Interviewer: Two arginines sit side by side on this target, long and positively charged, in the middle of the surface a binder has to cover. The target is a SprA-related family protein from Denitratisoma sp. DHT3, perhaps only one domain of it, and the binder is a chain of 89 residues. Here are the two starting sequences.
Target: MTRDQLASTLPQGQGSGKQSPTAKELSPEQQRQVRELQQIDRAVRAHEQAHITAGRGVVTSGANFSYAYGPDGKQYAVGGEVSIDTSAERKPEANIDKGRRIQVAALAPADPSPQDHRVAAIGAGLEEQGYLDLERQRLVAMDQGDPPAQPPSAATTAVQSGQDDRQRQVARAYEAAPTESGGGFSRFA
Starting binder: SEEEKEKLIKESKKLIAQAFKELKEDGVPSEESFRKLLGMRVKYRGYDPEEIKERMEELLQEDDPDIDFSEEEKKAMANVFYNLVLPPQ

This is the structural model for those sequences.
């Protein structure tokens, strides 16, 4: 009498290589790991989006993410970056404006990284250099006999004809209207 | 006092909203808005920075016709306010 129940006796050592077959049947520890990775993923994406949202005009890339796999076989963002243009401009007024943009862009995330703080400091430096260059231009104009422009905060010479403040500010800055406050954004302890 | 704290936070909300409006419309916050924001720093000495940030976040979520920003923009506004104006933790 032969009993051939050999179909259940085919042990395949080939199955030893499968390492992630059941992402759907996670242990409680694995479920906790997935929840942690989901939280990290959301935080990383929100961090980079904050740079983009606040970085108009100085952000030069979309978000670039680095990934890790979870025990469920899915990828989660665990790091990211966004490129910010920190290069100096030729005109002092442009450096002042760009320095403010960089500071806002770099400090927009809830938890700025050490690199974000370094980028913000570069922005503050550009702003400060712009104010110093305008003051230098003002001193040169006085030495050449040109009357100095009145400070904006004390000026009664505001041109009243136009309401395009951007164009007026550019024209006024070109004529070496210095910033007299000296109180631009600087390093803070 | 709690009333003085609330007044300061509401003033700061107007300043950060103005700065973001200028960023959006002009591409850059004005010197006046930026300087006024930085000037608030000394006024927050002695307050818990996390309480201030949380209250700012609440105020930015209130229905305010002068606040026409996306949810992402409002989060960035609160974060920039915190990082620029409140001391590092």
């Amino acid at each position: 009498m032969t009993r051939d129940q050999l179909a259940s006796t085919l042990p395949q050592g080939q199955g030893s290589g499968k390492q992630s077959p059941t992402a759907k049947e996670l242990s409680p520890e694995q479920q906790r790991q997935v929840r942690e990775l989901q939280q990290i993923d959301r935080a990383v994406r929100a961090h980079e989006q904050a740079h983009i949202t606040a970085g108009r005009g100085v952000v030069t890339s979309g978000a670039n993410f680095s990934y890790a796999y979870g025990p469920d076989g899915k990828q989660y963002a665990v790091g990211g970056e966004v490129s910010i243009d920190t290069s100096a401009e030729r005109k002092p007024e442009a450096n002042i404006d760009k320095g403010r943009r960089i500071q806002v862009a770099a400090l927009a995330p809830a938890d700025p990284s050490p690199q974000d703080h370094r980028v913000a400091a570069i922005g503050a430096g550009l702003e400060e250099q712009g104010y110093l260059d305008l003051e230098r231009q003002r001193l040169v104009a006085m030495d050449q006999g040109d009357p100095p422009a009145q400070p904006p905060s004390a000026a009664t010479t505001a041109v009243q004809s136009g309401q395009d403040d951007r164009q007026r500010q550019v024209a006024r800055a070109y004529e070496a209207a210095p910033t007299e406050s000296g109180g631009g954004f600087s390093r803070f302890a | 006092s709690e009333e003085e704290k609330e007044k300061l936070i509401k003033e700061s909300k107007k300043l950060i909203a103005q700065a973001f409006k200028e960023l959006k419309e002009d591409g850059v916050p004005s010197e006046e808005s930026f300087r006024k924001l930085l000037g608030m720093r000394v006024k927050y000495r002695g307050y818990d920075p996390e309480e201030i940030k949380e209250r700012m976040e609440e105020l930015l979520q209130e229905d305010d016709p002068d606040i026409d920003f996306s949810e992402e923009e409002k989060k960035a506004m609160a974060n920039v306010f915190y990082n620029l104006v409140l001391p590092p933790q």
What surrounds those arginines, and how does the starting binder meet them?

Designer: They are the target's R100 and R101, on a helix that also offers D97, Q103, V104 and L107. Next comes a loop with A108, P109, A110 and P112, and further off lie A54, R56 and Y131. The binder's helix 1 brings F20, L23 and K24; the loop after it brings G27, V28 and P29; helix 2 brings E31 and F34; helix 4 brings N79, V80, N83 and L84. Everything here is computed: the complexes are predicted structures, and each verdict on binding is read from how well the predicted interface rates, not from an experiment.

Interviewer: The first step is V to F at position 80 of the binder. What does it do to the strength of the complex?

Designer: V80 sits on helix 4, against the target's V104 and A108. The substitution is predicted to weaken the complex, so the starting design stays the current lead. The model no longer places the binder with confidence, leaving no new contacts to read. A likely reason is size: F is much bulkier than V, and this spot may lack the room.

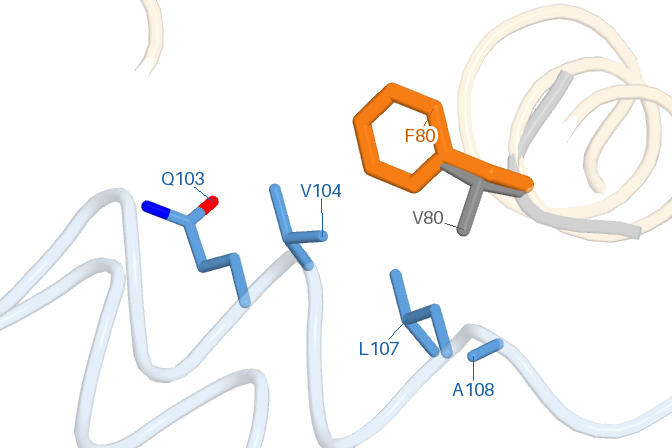
V to F at position 80, with target residues Q103, V104, L107 and A108; old side chain gray, new one orange, target blue. The close-ups each come from a single predicted structure, whose polar contacts are dashed; the description keeps to bonds found in a majority of the models.

Interviewer: Next, E to L at position 31. How would you characterise its impact on the bound state?

Designer: E31 is on helix 2, resting against the target's Y131. The predicted bound state is essentially unaltered, and the current lead stays as it is. L31 still rests against Y131. Presumably either side chain can cover that ring, so losing the charge costs little here.

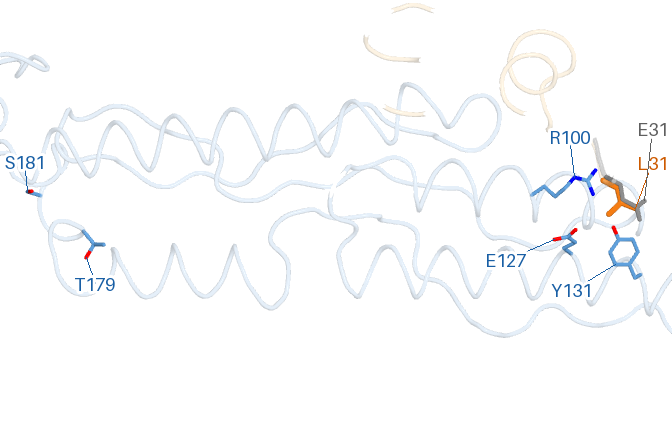
E to L at position 31, with target residues R100, E127, Y131, T179 and S181.

Interviewer: Then R to I at position 41. Does this variant still hold onto the target as well as before?

Designer: R41 is also on helix 2, but has no steady contact with the target. The answer is no: the variant is predicted to hold on far less well, and the current lead is kept. No trustworthy placement comes out of the model. The contacts don't explain so large a drop, since the old side chain had none to lose.

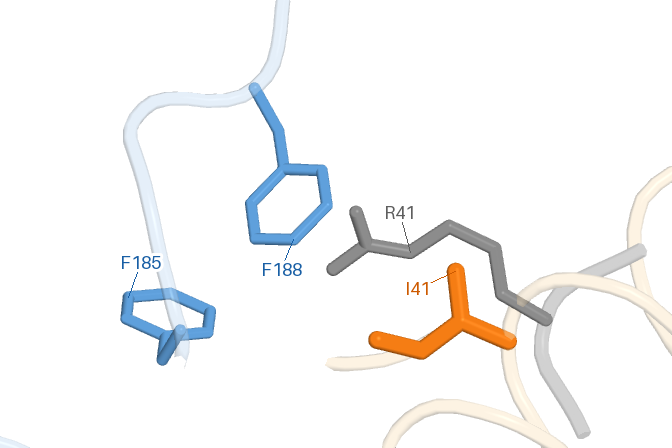
R to I at position 41, laid onto the earlier design's pose, with target residues F185 and F188.

Interviewer: Choose one label for P to R at position 29: beneficial, detrimental or neutral.

Designer: P29 lies in the loop between helices 1 and 2, where its backbone hydrogen-bonds to the target's R100. My label is detrimental, with a large predicted loss, so the current lead is unchanged. The binder's position becomes uncertain in the model. Charge is a plausible culprit: the substitution brings a positive side chain towards a target surface that already carries R100 and R101.

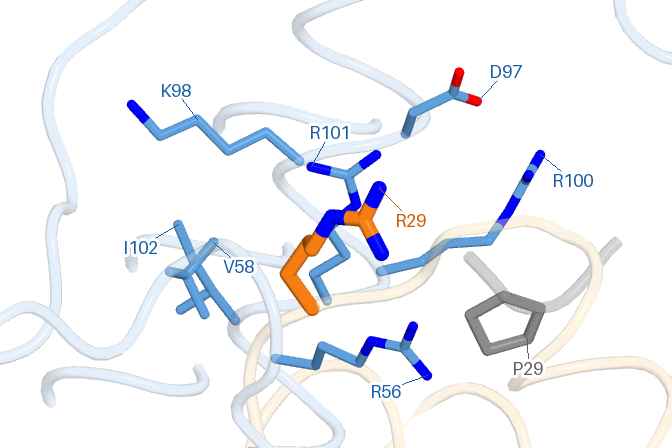
P to R at position 29, laid onto the earlier design's pose, with target residues R56, V58, D97, K98, R100, R101 and I102.

Interviewer: At position 17 the substitution is A to V. What does that do to the strength of the complex?

Designer: A17 is on helix 1 and has no steady contact with the target. The substitution is predicted to strengthen the complex by a large margin, and the A17V design becomes the current lead. V17 doesn't touch the target steadily either, so the contacts leave the gain unexplained. An effect within the binder itself is possible, but nothing here shows it.

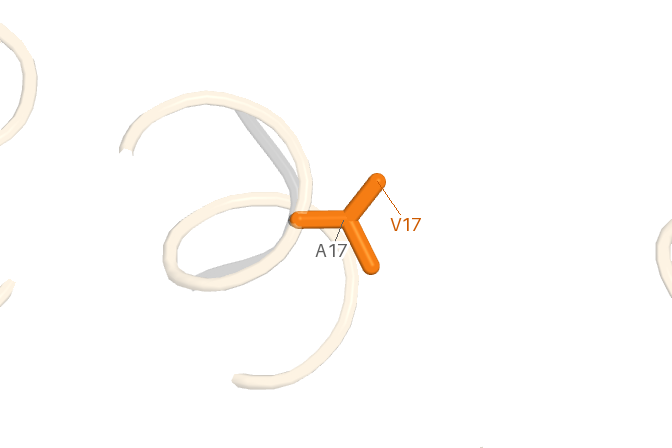
A to V at position 17, where no target residue is close enough to be drawn.

Interviewer: Now V to F at position 28. What is the impact on the bound state?

Designer: V28 is in the loop after helix 1, packed against the target's D97 and R101. The bound state is predicted to be destabilised, plainly though not drastically, and the current lead stands. F28 keeps D97 but loses R101, while the neighbouring P29 now packs against R100. The larger ring probably fits this part of the loop less well, and the new P29 contact doesn't make up for it.

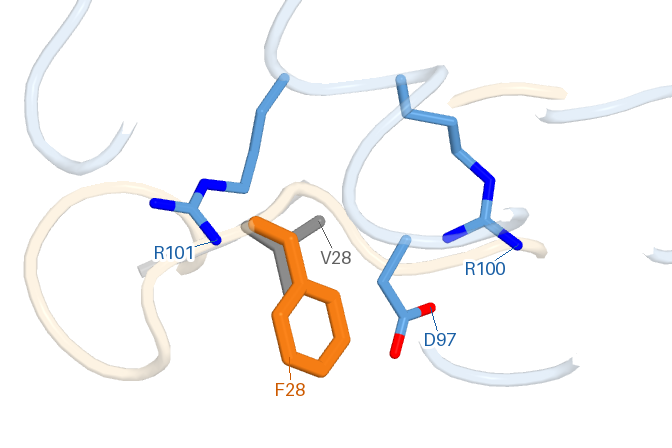
V to F at position 28, with target residues D97, R100 and R101.

Interviewer: Moving to helix 4, N to L at position 79. Does the variant hold onto the target as well as before?

Designer: N79's side chain hydrogen-bonds to the backbone of the target's A108, and it also packs on A108, P109 and A110. No, the L variant is predicted to hold on far less well, and the current lead is retained. The model can't settle on a pose. L is about as large as N but has no polar group, so the likely loss is that hydrogen bond.

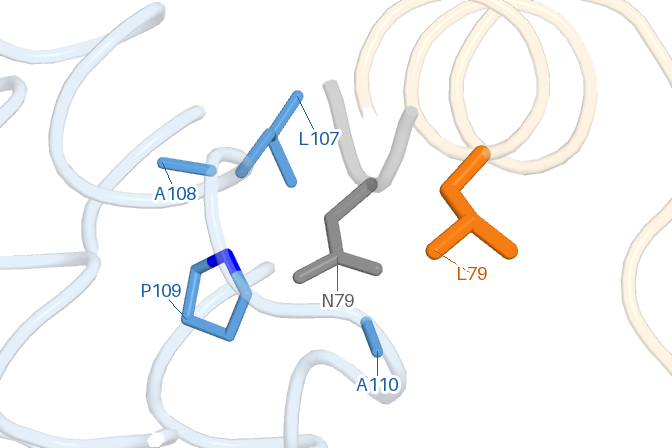
N to L at position 79, with target residues L107, A108, P109 and A110.

Interviewer: Near the binder's tail, P to N at position 87. Beneficial, detrimental or neutral?

Designer: P87 is in the closing loop and has no steady contact with the target. Beneficial, by prediction, and plainly so; this design, with V17 and N87, is the current lead from here on. N87 makes no steady contact itself, but two residues along, Q89 now packs on the target's H117. P is rigid, so replacing it may let the tail settle differently.

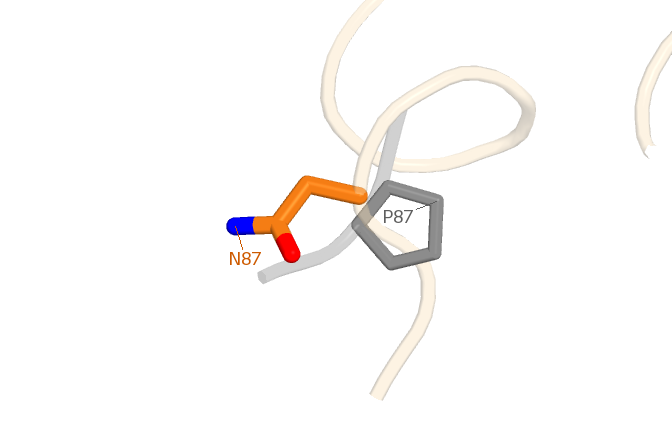
P to N at position 87, where no target residue is close enough to be drawn.

Interviewer: What does F to D at position 34 do to the strength of the complex?

Designer: F34, on helix 2, lays its aromatic ring against the target's R100 and Q103. The substitution is predicted to weaken the complex severely, so the current lead holds. No reliable pose remains. D might seem a natural partner for an arginine, but it is small and charged, and probably can't replace the broad surface of the ring.

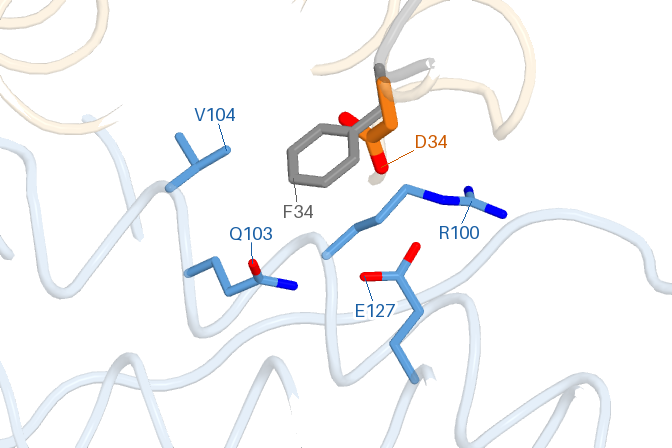
F to D at position 34, laid onto the earlier design's pose, with target residues R100, Q103, V104 and E127.

Interviewer: Back to position 28, this time V to I. How does it affect the bound state?

Designer: In the current lead, V28 still packs against the target's D97 and R101. The bound state is predicted to be strongly destabilised, and the lead doesn't change. The model offers no dependable placement. Both larger side chains do worse than V here, which suggests a tight spot. Size can't be the whole story, though, because I is smaller than F and fares worse.

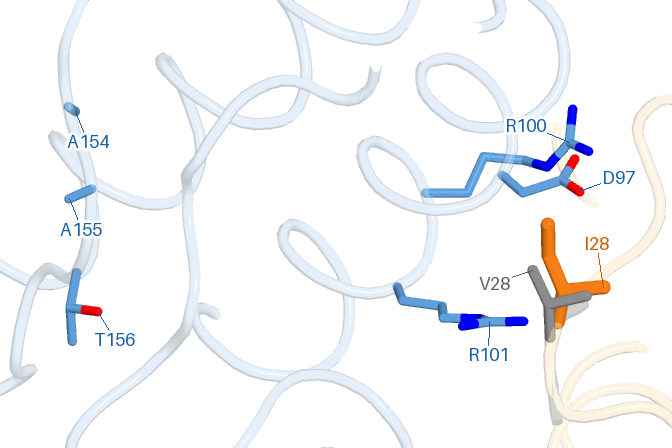
V to I at position 28, with target residues D97, R100, R101, A154, A155 and T156.

Interviewer: And L to G at position 23. Does it still hold on as well?

Designer: L23, on helix 1, packs its side chain on the target's A54, and its backbone hydrogen-bonds to R56. No, the variant is predicted to hold on much less well, and the current lead remains. The pose is lost to uncertainty. G has no side chain to cover A54, which is the simplest explanation.

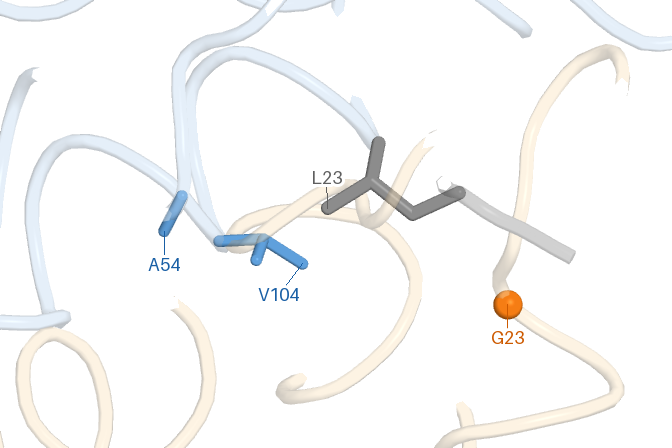
L to G at position 23, laid onto the earlier design's pose, with target residues A54 and V104.

Interviewer: Position 79 again, now N to G. Which label fits?

Designer: N79 still has its side-chain hydrogen bond to the backbone of A108, and its packing on A108, P109 and A110. Detrimental, with a large predicted loss; the current lead stays. G79 only grazes the target's L107, A108 and P109. Like L, G lacks the polar group that makes the hydrogen bond, so both results fit a need for it.

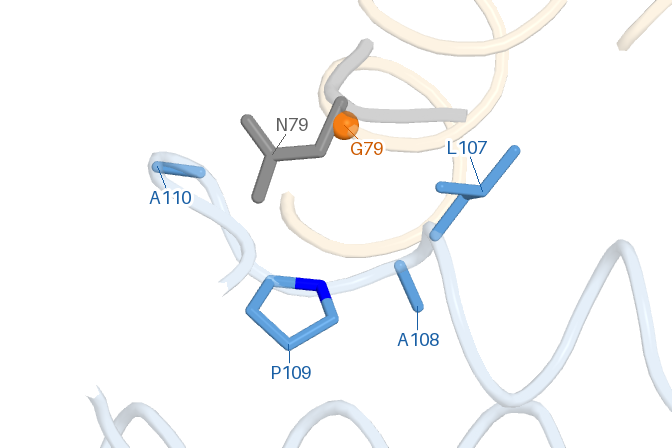
N to G at position 79, with target residues L107, A108, P109 and A110.

Interviewer: On helix 3, K to R at position 53. What happens to the strength of the complex?

Designer: K53 makes only slight contact with the target's A110. The substitution is predicted to strengthen the complex, a plain gain, and R53 joins the current lead. Its side chain now hydrogen-bonds to the backbone of A110. Both residues are positively charged, but R has more groups able to hydrogen-bond, which may be what counts.

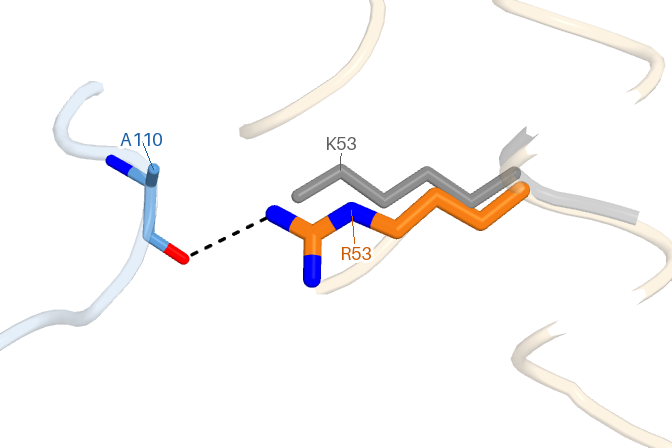
K to R at position 53, with target residue A110.

Interviewer: F to I at position 20 comes next. What is its impact on the bound state?

Designer: F20, on helix 1, packs on the target's V104. The bound state is predicted to be stabilised, again plainly, and I20 is carried into the current lead. I20 itself has no steady contact. Instead, P29 packs on V104, D26's backbone hydrogen-bonds to R101, and V28 gains R100 while giving up D97. Perhaps the smaller side chain lets the nearby loop sit closer.

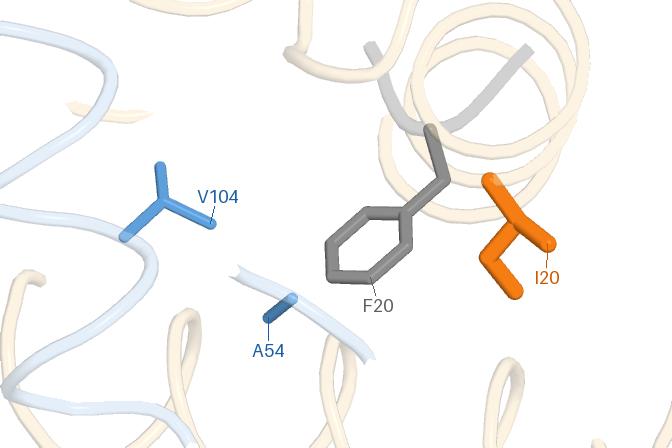
F to I at position 20, with target residues A54 and V104.

Interviewer: And N to D at position 83. Does it hold on as well as before?

Designer: N83, on helix 4, hydrogen-bonds through its side chain to the backbone of the target's L107 and P109, and packs on L107 and P112. No, the variant is predicted to hold on far less well, so it isn't adopted. No confident arrangement survives. The two side chains are close in size, so the likely problem is trading a neutral amide for a negative charge.

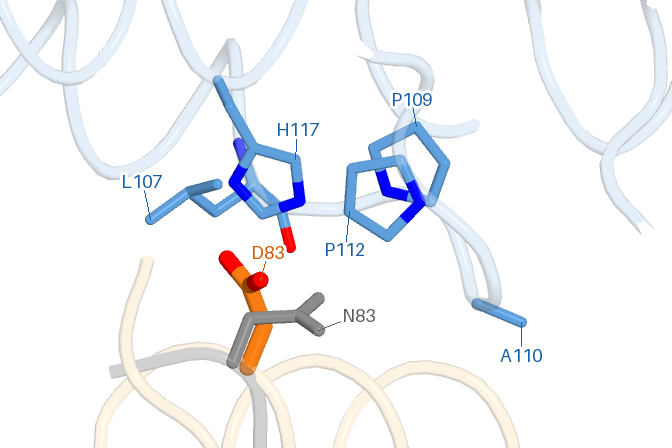
N to D at position 83, laid onto the earlier design's pose, with target residues L107, P109, A110, P112 and H117.

Interviewer: So which design ends up best?

Designer: The one carrying V17, I20, R53 and N87, predicted to be far better than the start, with a confident interface.
Final binder: SEEEKEKLIKESKKLIVQAIKELKEDGVPSEESFRKLLGMRVKYRGYDPEEIRERMEELLQEDDPDIDFSEEEKKAMANVFYNLVLNPQ

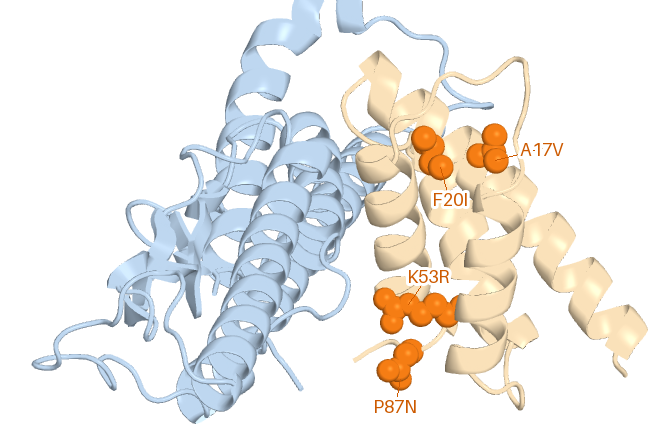
The whole final complex, target pale blue and binder pale orange, with the side chains that differ from the start as orange spheres.

Interviewer: What does this target want from a binder?

Designer: The predictions favor polar side chains facing the loop from L107 to P112. N79 and N83 both hydrogen-bond to its backbone; losing the amide at 79, or swapping it for a charge at 83, costs a great deal. R53 adds another such bond, to A110.

Around the arginines, they favor an aromatic ring at 34, V at 28 and P at 29. Avoid larger side chains at 28, and avoid adding positive charge at 29. L23 should keep its side chain over A54, and V80 should stay modest in size beside V104 and A108. Position 31 is more forgiving: E and L rate about equally against Y131.

Not every gain comes from direct contact. I20 and N87 don't touch the target steadily, yet contacts shift nearby, and the benefit of V17, like the harm of I at 41, has no explanation in the contacts. Those are best treated as observations about this binder, not as general rules.